Engineer: The target is a SUKH superfamily protein from Cytophagales.
Target sequence: MDKTWLEPWGVVSESQKAAIKNQLQAEITLYHPLFEEQLEPIGRSFASDDVLFLREGGKLAVVHLTWSGPGDDEYPLTEFFSTWSEFASKKMALDNLSY
Starting binder, our first working design: MRILEKISVWVTSAKSSEKYTIDVGEEVDDIEYEIDEDGILKISVNDDEEYTFLIDVKEFDEVDISKNKKRIIFFLNTDKESLAVAINFRYKDN

Computed backbone of the complex, before any changes:
Amino acid sequence: MDKTWLEPWGVVSESQKAAIKNQLQAEITLYHPLFEEQLEPIGRSFASDDVLFLREGGKLAVVHLTWSGPGDDEYPLTEFFSTWSEFASKKMALDNLSY
Amino acid sequence: MRILEKISVWVTSAKSSEKYTIDVGEEVDDIEYEIDEDGILKISVNDDEEYTFLIDVKEFDEVDISKNKKRIIFFLNTDKESLAVAINFRYKDN
Repeated sequence: MDKTWLEPWGVVSESQKAAIKNQLQAEITLYHPLFEEQLEPIGRSFASDDVLFLREGGKLAVVHLTWSGPGDDEYPLTEFFSTWSEFASKKMALDNLSY
Repeated sequence: MRILEKISVWVTSAKSSEKYTIDVGEEVDDIEYEIDEDGILKISVNDDEEYTFLIDVKEFDEVDISKNKKRIIFFLNTDKESLAVAINFRYKDN
């Protein structure tokens, strides 16, 4: 099923996916909750540095990429969502109203 | 006015992440971005030649300038790898 995106969120372009994955790997350290997870970038906010990643089992994470070097157990800041509906209502809809 | 402390350039690929930093320490009104018809992006701080960068955006697949103008990301995909060059402008005091 296709996802419905609300600005500033949209699908991540195919041309950016590999670079975004590389950047996430550069920022994630062994102390970070996402360490060694298999993550696929599926969406991106064009008003911030937030990227929506697909996790195992249909779970989601929004990562605020710093576009800098390695983080720690806190950085890059990450928000977790169990479902698309949770992300859509708790993050995307609010970003749409405030952007 | 805010004080611009640093300009950082991060070059990131699947194999490495390299950092280059320029210390500034000057008050800044704004960071200006101009792209001419030849595709040359000029980034200037206080219209100062010392802190002016000229970048040929035709060398990259995509350019993404953040809404607050504190970050610019250049994306390049080759047959061998994907590369991102991120320029960050870091201010003192939030």
Every structure and every verdict on binding here is computed, the verdicts coming from a predicted interface score; nothing was measured.

Engineer: The first candidate carries two mutations on neighboring strands of the binder, N to R at position 77 and A to V at position 84. Could the pair give the binder a tighter hold on the target?

Analyst: No, a much looser hold is predicted. In the working design, N77's side chain hydrogen-bonds to the backbone of the target's S15, while A84 only grazes the target's A19 and W67. With both mutations, the model no longer settles on a reliable placement. Arginine is far bulkier than asparagine and charged, which may not suit that spot, but the two changes can't be separated. The working design stays as it was.

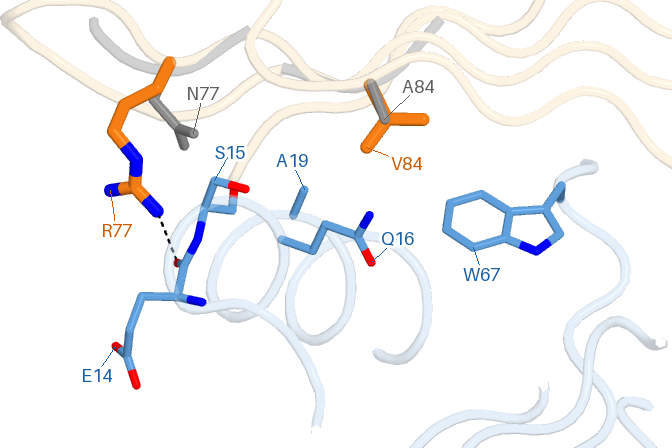
Close-up of N77R and A84V, with the old side chains in gray, the new ones in orange and the target's E14, S15, Q16, A19 and W67 in blue. Throughout, dashed lines are the polar contacts of just the one model drawn; the description keeps to bonds found in a majority of the models.

Engineer: Next, S to A at position 13 and F to M at position 75. Is predicted binding better after these, or not?

Analyst: Not. It's predicted to be worse. F75 sits on strand 7 against the target's Q16, A19 and W67, and M75 still reaches all three. Position 13 touches the target's N22 only lightly, before and after. Perhaps a flexible methionine fills the site less well than a flat aromatic ring, though the mutations came as a pair. We keep the working design.

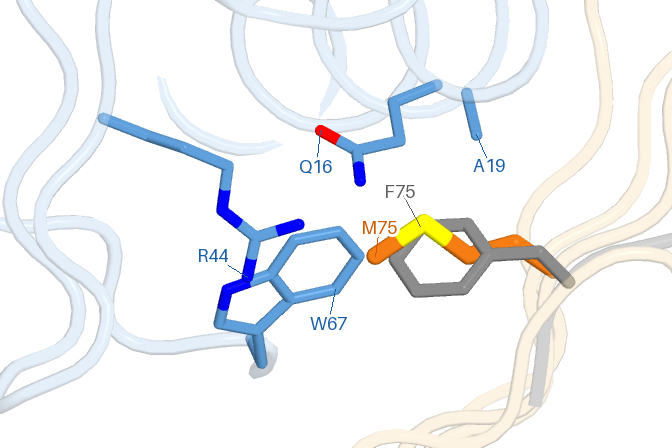
Close-up of F75M, with the target's Q16, A19, R44 and W67.

Engineer: One mutation this time: I to M at position 73, also on strand 7. Rate it as positive, negative or null for affinity.

Analyst: Negative, most likely, and strongly so. I73 rests against the target's W67. With M73 the predicted complex loses its dependable pose, so no new contacts can be read. Both side chains are greasy, so the likelier problem is shape: methionine is longer and unbranched. This mutation was alone, so the predicted loss belongs to it, and it isn't carried forward.

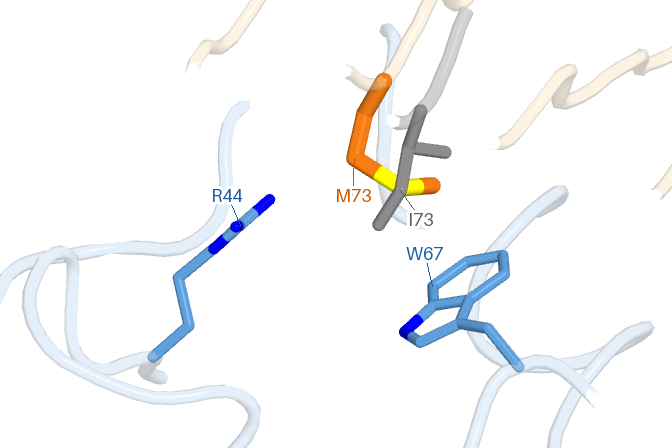
Close-up of I73M, with the target's R44 and W67.

Engineer: Now T to E at position 12 and R to P at position 71. If the binder carried both, would its binding to the target get stronger?

Analyst: No, it is predicted to weaken a great deal. T12 lies against the target's N22 and Q23 and hydrogen-bonds to Q23. R71 forms a salt bridge with the target's D49, hydrogen-bonds to the backbone of T66 and covers part of W67. The model finds no trustworthy pose for the double mutant. Proline has no positive charge to offer D49, a plausible part of the loss, but E12 may contribute too. The working design is unchanged.

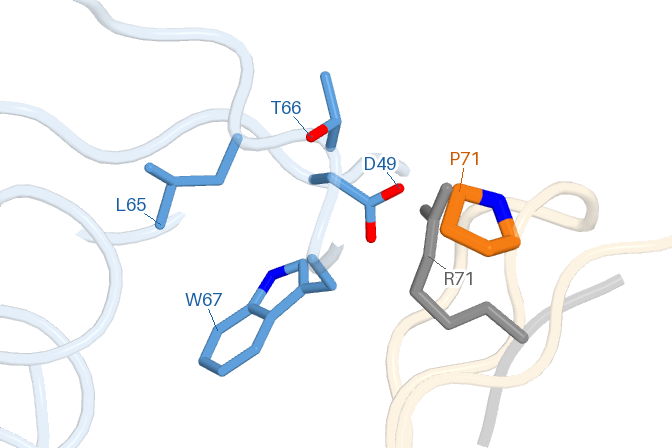
Close-up of R71P, laid onto the earlier design's pose, with the target's D49, L65, T66 and W67.

Engineer: Two tyrosines on strand 7: R to Y at position 71 and F to Y at position 75. Give a verdict: tighter, looser or same binding?

Analyst: Looser, by the prediction. Y71 still hydrogen-bonds to the target's D49 and lies against D49 and W67, but the salt bridge and the bond to T66's backbone are gone. Y75 keeps F75's three neighbors, Q16, A19 and W67. The lost charge pairing at 71 is the clearest change, though Y75 could also matter. Neither mutation is kept.

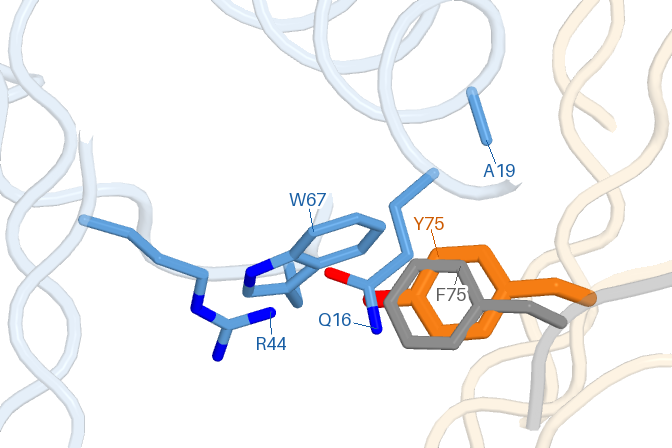
Close-up of F75Y, with the target's Q16, A19, R44 and W67.

Engineer: Back to strand 1, with T to V at position 12 alone. Could that give the binder a tighter hold on the target?

Analyst: Yes, a tighter hold is predicted. V12 still sits against the target's N22 and Q23 but gives up T12's hydrogen bond to Q23. Nearby, the binder's W10 now packs against Q23 and hydrogen-bonds to it. Valine is about threonine's size but nonpolar, so it may fit this contact without needing a polar partner. The working design now carries V12.

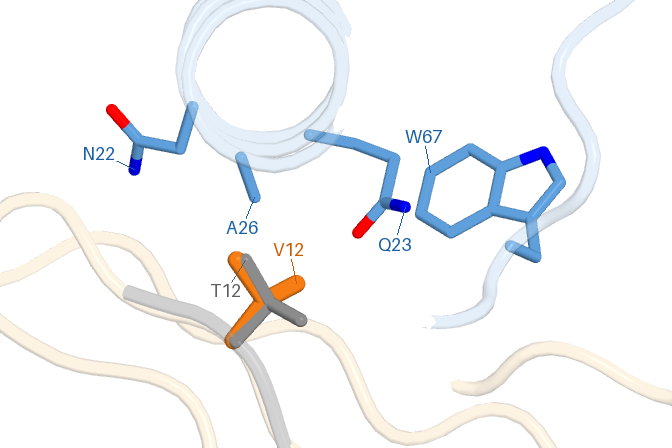
Close-up of T12V, with the target's N22, Q23, A26 and W67.

Engineer: On that new working design, take R to G at position 71 and F to N at position 75. Is predicted binding better, or not?

Analyst: Not. It's predicted to be much worse, with no reliable pose. The candidate removes R71, the partner of the target's D49, and F75, which covers Q16, A19 and W67. Glycine has no side chain to replace the first, and asparagine is small and polar where a large ring sat. Either could do harm; the pair doesn't say how much each does. V12 stays, these don't.

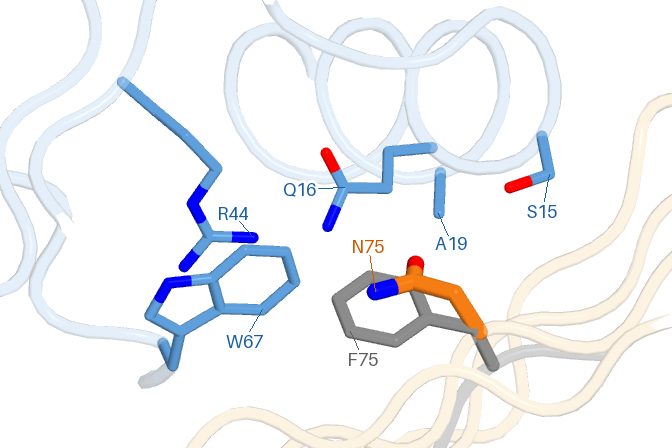
Close-up of F75N, with the target's S15, Q16, A19, R44 and W67.

Engineer: Now K to T at position 19, on strand 2, and S to R at position 82, on strand 8. Rate the pair as positive, negative or null for affinity.

Analyst: Negative, most likely, and by a wide margin. K19 hydrogen-bonds to the target's S68. S82 sits against the target's A18, and its backbone hydrogen-bonds to N22. No credible pose survives the two mutations. Arginine may simply be too large beside A18, but losing K19 could count as well. The working design stands.

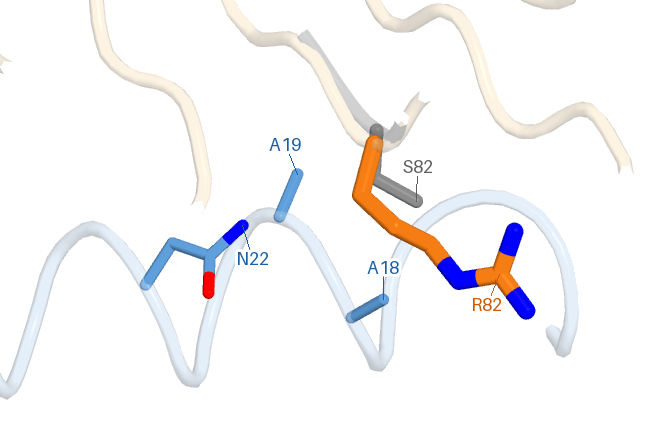
Close-up of S82R, with the target's A18, A19 and N22.

Engineer: Further along strand 8, R to V at position 90. If the binder carried it, would its binding get stronger?

Analyst: No, binding is expected to stay about the same. Neither R90 nor V90 makes a steady contact with the target, so even a swap from charged to greasy has little to act on. The mutation isn't adopted.

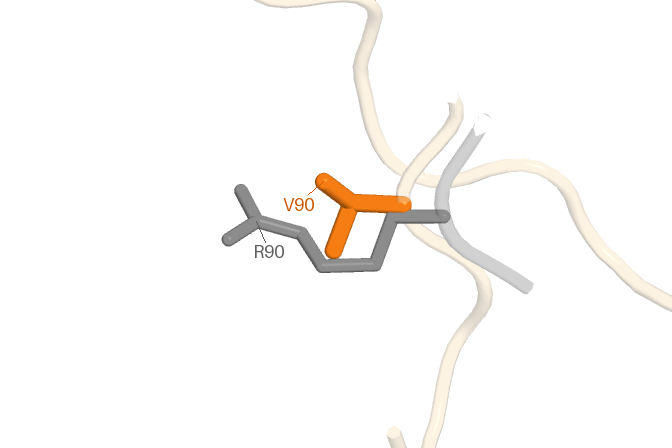
Close-up of R90V, where no target residue is close enough to be drawn.

Engineer: Two trims on strand 8: S to A at position 82 and A to G at position 86. Tighter, looser or same binding?

Analyst: Much looser, according to the prediction. S82 touches the target's A18 and A86 rests on W67; after the trims, the pose can't be trusted. Each mutation removes only a few atoms, so the contacts don't really explain so large a drop. Nor can we tell which trim matters more. The working design is kept.

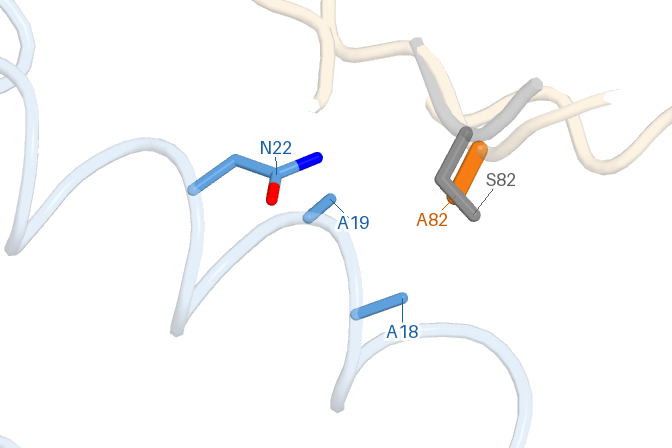
Close-up of S82A, with the target's A18, A19 and N22.

Engineer: The next candidate has F to K at position 75 and A to L at position 84. Could they give the binder a tighter hold on the target?

Analyst: No, a far looser hold is predicted, and the model can't place the complex with confidence. F75 covers the target's Q16, A19 and W67, and A84 now rests on W67 too. Lysine puts a charge where an aromatic ring sat, a likely handicap, while leucine adds bulk next door. The two effects remain tangled, and neither mutation goes forward.

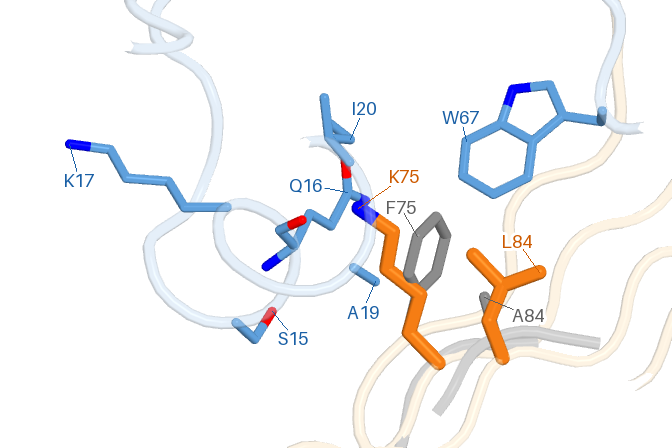
Close-up of F75K and A84L, laid onto the earlier design's pose, with the target's S15, Q16, K17, A19, I20 and W67.

Engineer: Glutamine in two places: W to Q at position 10 and F to Q at position 75. Is predicted binding better, or not?

Analyst: Not. It's predicted to be much worse. W10 spans the target's Q23, W67, S68 and G69 and hydrogen-bonds to Q23, while F75 covers Q16, A19 and W67. Swapping both rings for glutamine leaves no dependable pose. The likely reason is the loss of broad aromatic surface, though the share due to each position is unknown. Both aromatics stay.

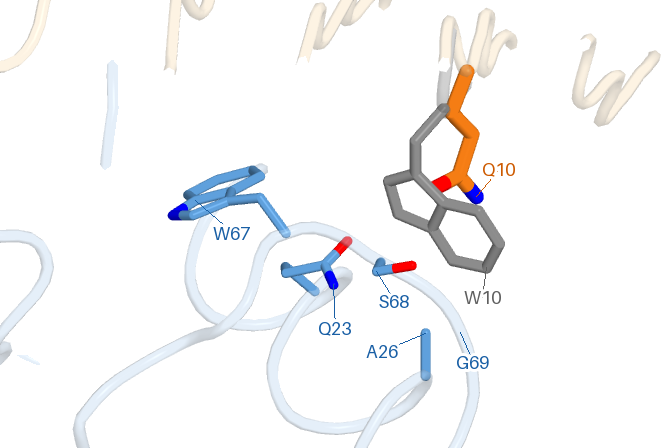
Close-up of W10Q, laid onto the earlier design's pose, with the target's Q23, A26, W67, S68 and G69.

Engineer: On strand 6, E to D at position 62 and S to R at position 66. Rate the pair for affinity.

Analyst: Positive, most likely. The contacts don't make that obvious. E62 hydrogen-bonds to the target's S13, S15 and Q16, while the shorter D62 just brushes S15. S66 touched nothing steadily; R66 reaches Q16 and R44, but sits near R44 with the same charge. The binder's D64 trades its salt bridge with R44 for a hydrogen bond to Q16, and N68 gains one to D49. The benefit belongs to the pair, and both mutations join the working design.

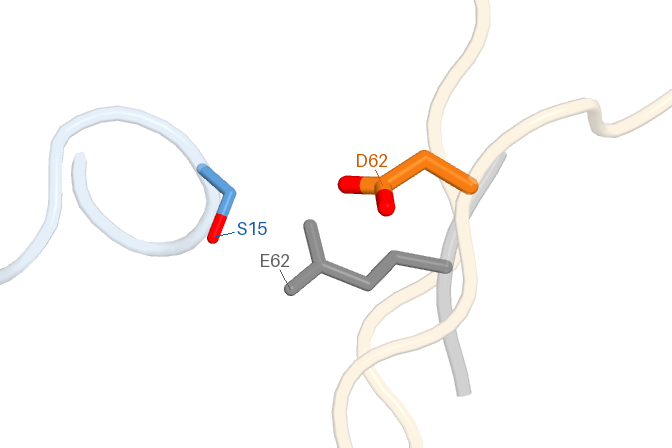
Close-up of E62D, with the old binder laid onto the new pose and the target's S15.

Engineer: From there, S to G at position 16 and R to M at position 66. If the binder carried these, would its binding get stronger?

Analyst: Yes, it is predicted to get stronger. Position 16, on strand 2, has no steady target contact before or after. M66 still lies against the target's R44 but no longer brings a positive charge to it, which probably helps. G16 can't be ruled out as a contributor. Both mutations are carried forward.

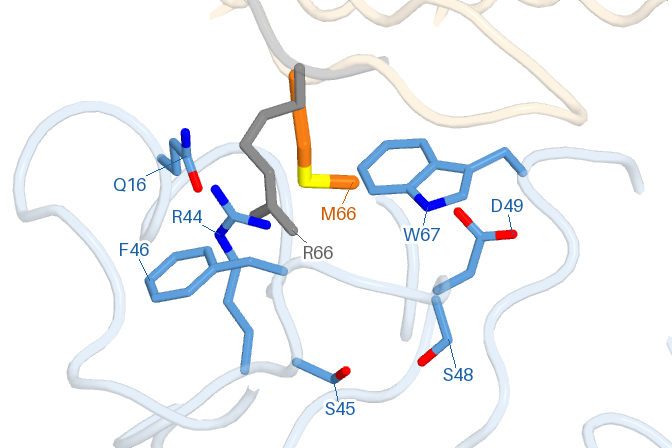
Close-up of R66M, with the target's Q16, R44, S45, F46, S48, D49 and W67.

Engineer: Position 77 again, now N to D by itself. Tighter, looser or same binding?

Analyst: Much looser, the prediction says. D77 still touches the target's S15 but loses N77's hydrogen bond to its backbone. Around it, D64 gives up its hydrogen bonds to S15 and Q16 and returns to a salt bridge with R44, and M66 moves from R44 to S48. The two side chains are nearly the same size, so the new negative charge is the likely culprit. N77 stays.

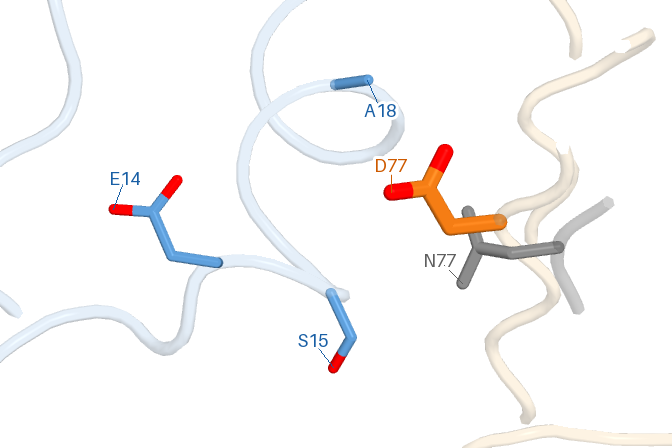
Close-up of N77D, with the target's E14, S15 and A18.

Engineer: Now M to R at position 66, together with I to L at position 73. Could they give the binder a tighter hold on the target?

Analyst: No, a looser hold is predicted. R66 again sits against the target's R44 with a matching charge, which plausibly costs something. L73 still rests on W67, as I73 did, but D64 loses its hydrogen bond to S15. The drop can't be assigned to one mutation. M66 and I73 remain.

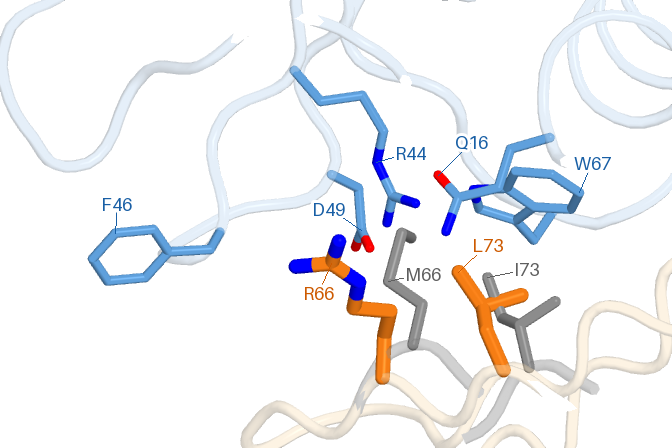
Close-up of M66R and I73L, with the target's Q16, R44, F46, D49 and W67.

Engineer: Two isoleucines: S to I at position 8, on strand 1, and T to I at position 21, on strand 2. Is predicted binding better, or not?

Analyst: Not. It's predicted to be much worse, with no pose to rely on. Neither S8 nor T21 has a steady contact with the target, so the contacts offer no explanation. The working design doesn't change.

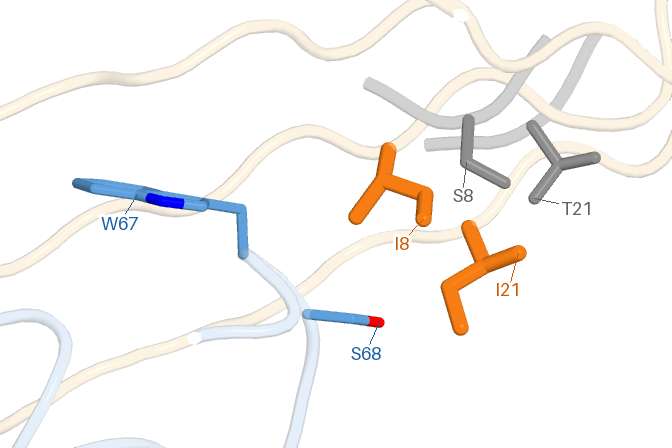
Close-up of S8I and T21I, laid onto the earlier design's pose, with the target's W67 and S68.

Engineer: Which design ends up best overall?

Analyst: The one with V12, G16, D62 and M66. It is predicted to bind far better than the starting binder, with a confidently modelled interface.
Final binder sequence: MRILEKISVWVVSAKGSEKYTIDVGEEVDDIEYEIDEDGILKISVNDDEEYTFLIDVKEFDDVDIMKNKKRIIFFLNTDKESLAVAINFRYKDN

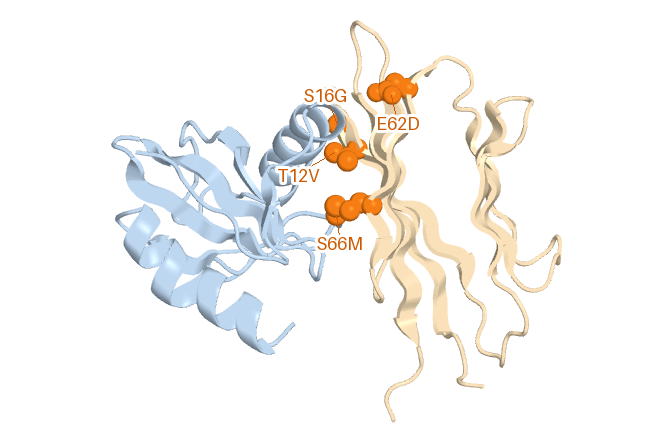
The whole final complex, with the target in pale blue, the binder in pale orange and the side chains that differ from the start as orange spheres.

Engineer: So what does this target want from a binder?

Analyst: The predictions favor a binder built around the target's W67. W10, R71, I73, F75 and A86 all rest on it, and N88 hydrogen-bonds to its backbone. Keep large aromatics at 10 and 75: every replacement tried there is predicted to hurt, though always alongside another mutation. Keep the branched isoleucine at 73, since methionine alone is predicted to be very costly.

Position 71 wants a positive charge for the target's D49; tyrosine, proline and glycine all appear in weaker candidates, again in pairs. Position 77 wants asparagine's neutral side chain, which holds S15's backbone; aspartate fails there by itself, and arginine fails in company.

At position 12, small and nonpolar is favored beside N22. At 66, an uncharged, greasy side chain looks better than arginine against the target's R44, though both comparisons included a second mutation. On strand 8, be wary of altering the small residues at 82, 84 and 86, whose individual effects remain unresolved. And a position without target contacts isn't automatically free to change: R90 appears tolerant, but the pair at 8 and 21 does not.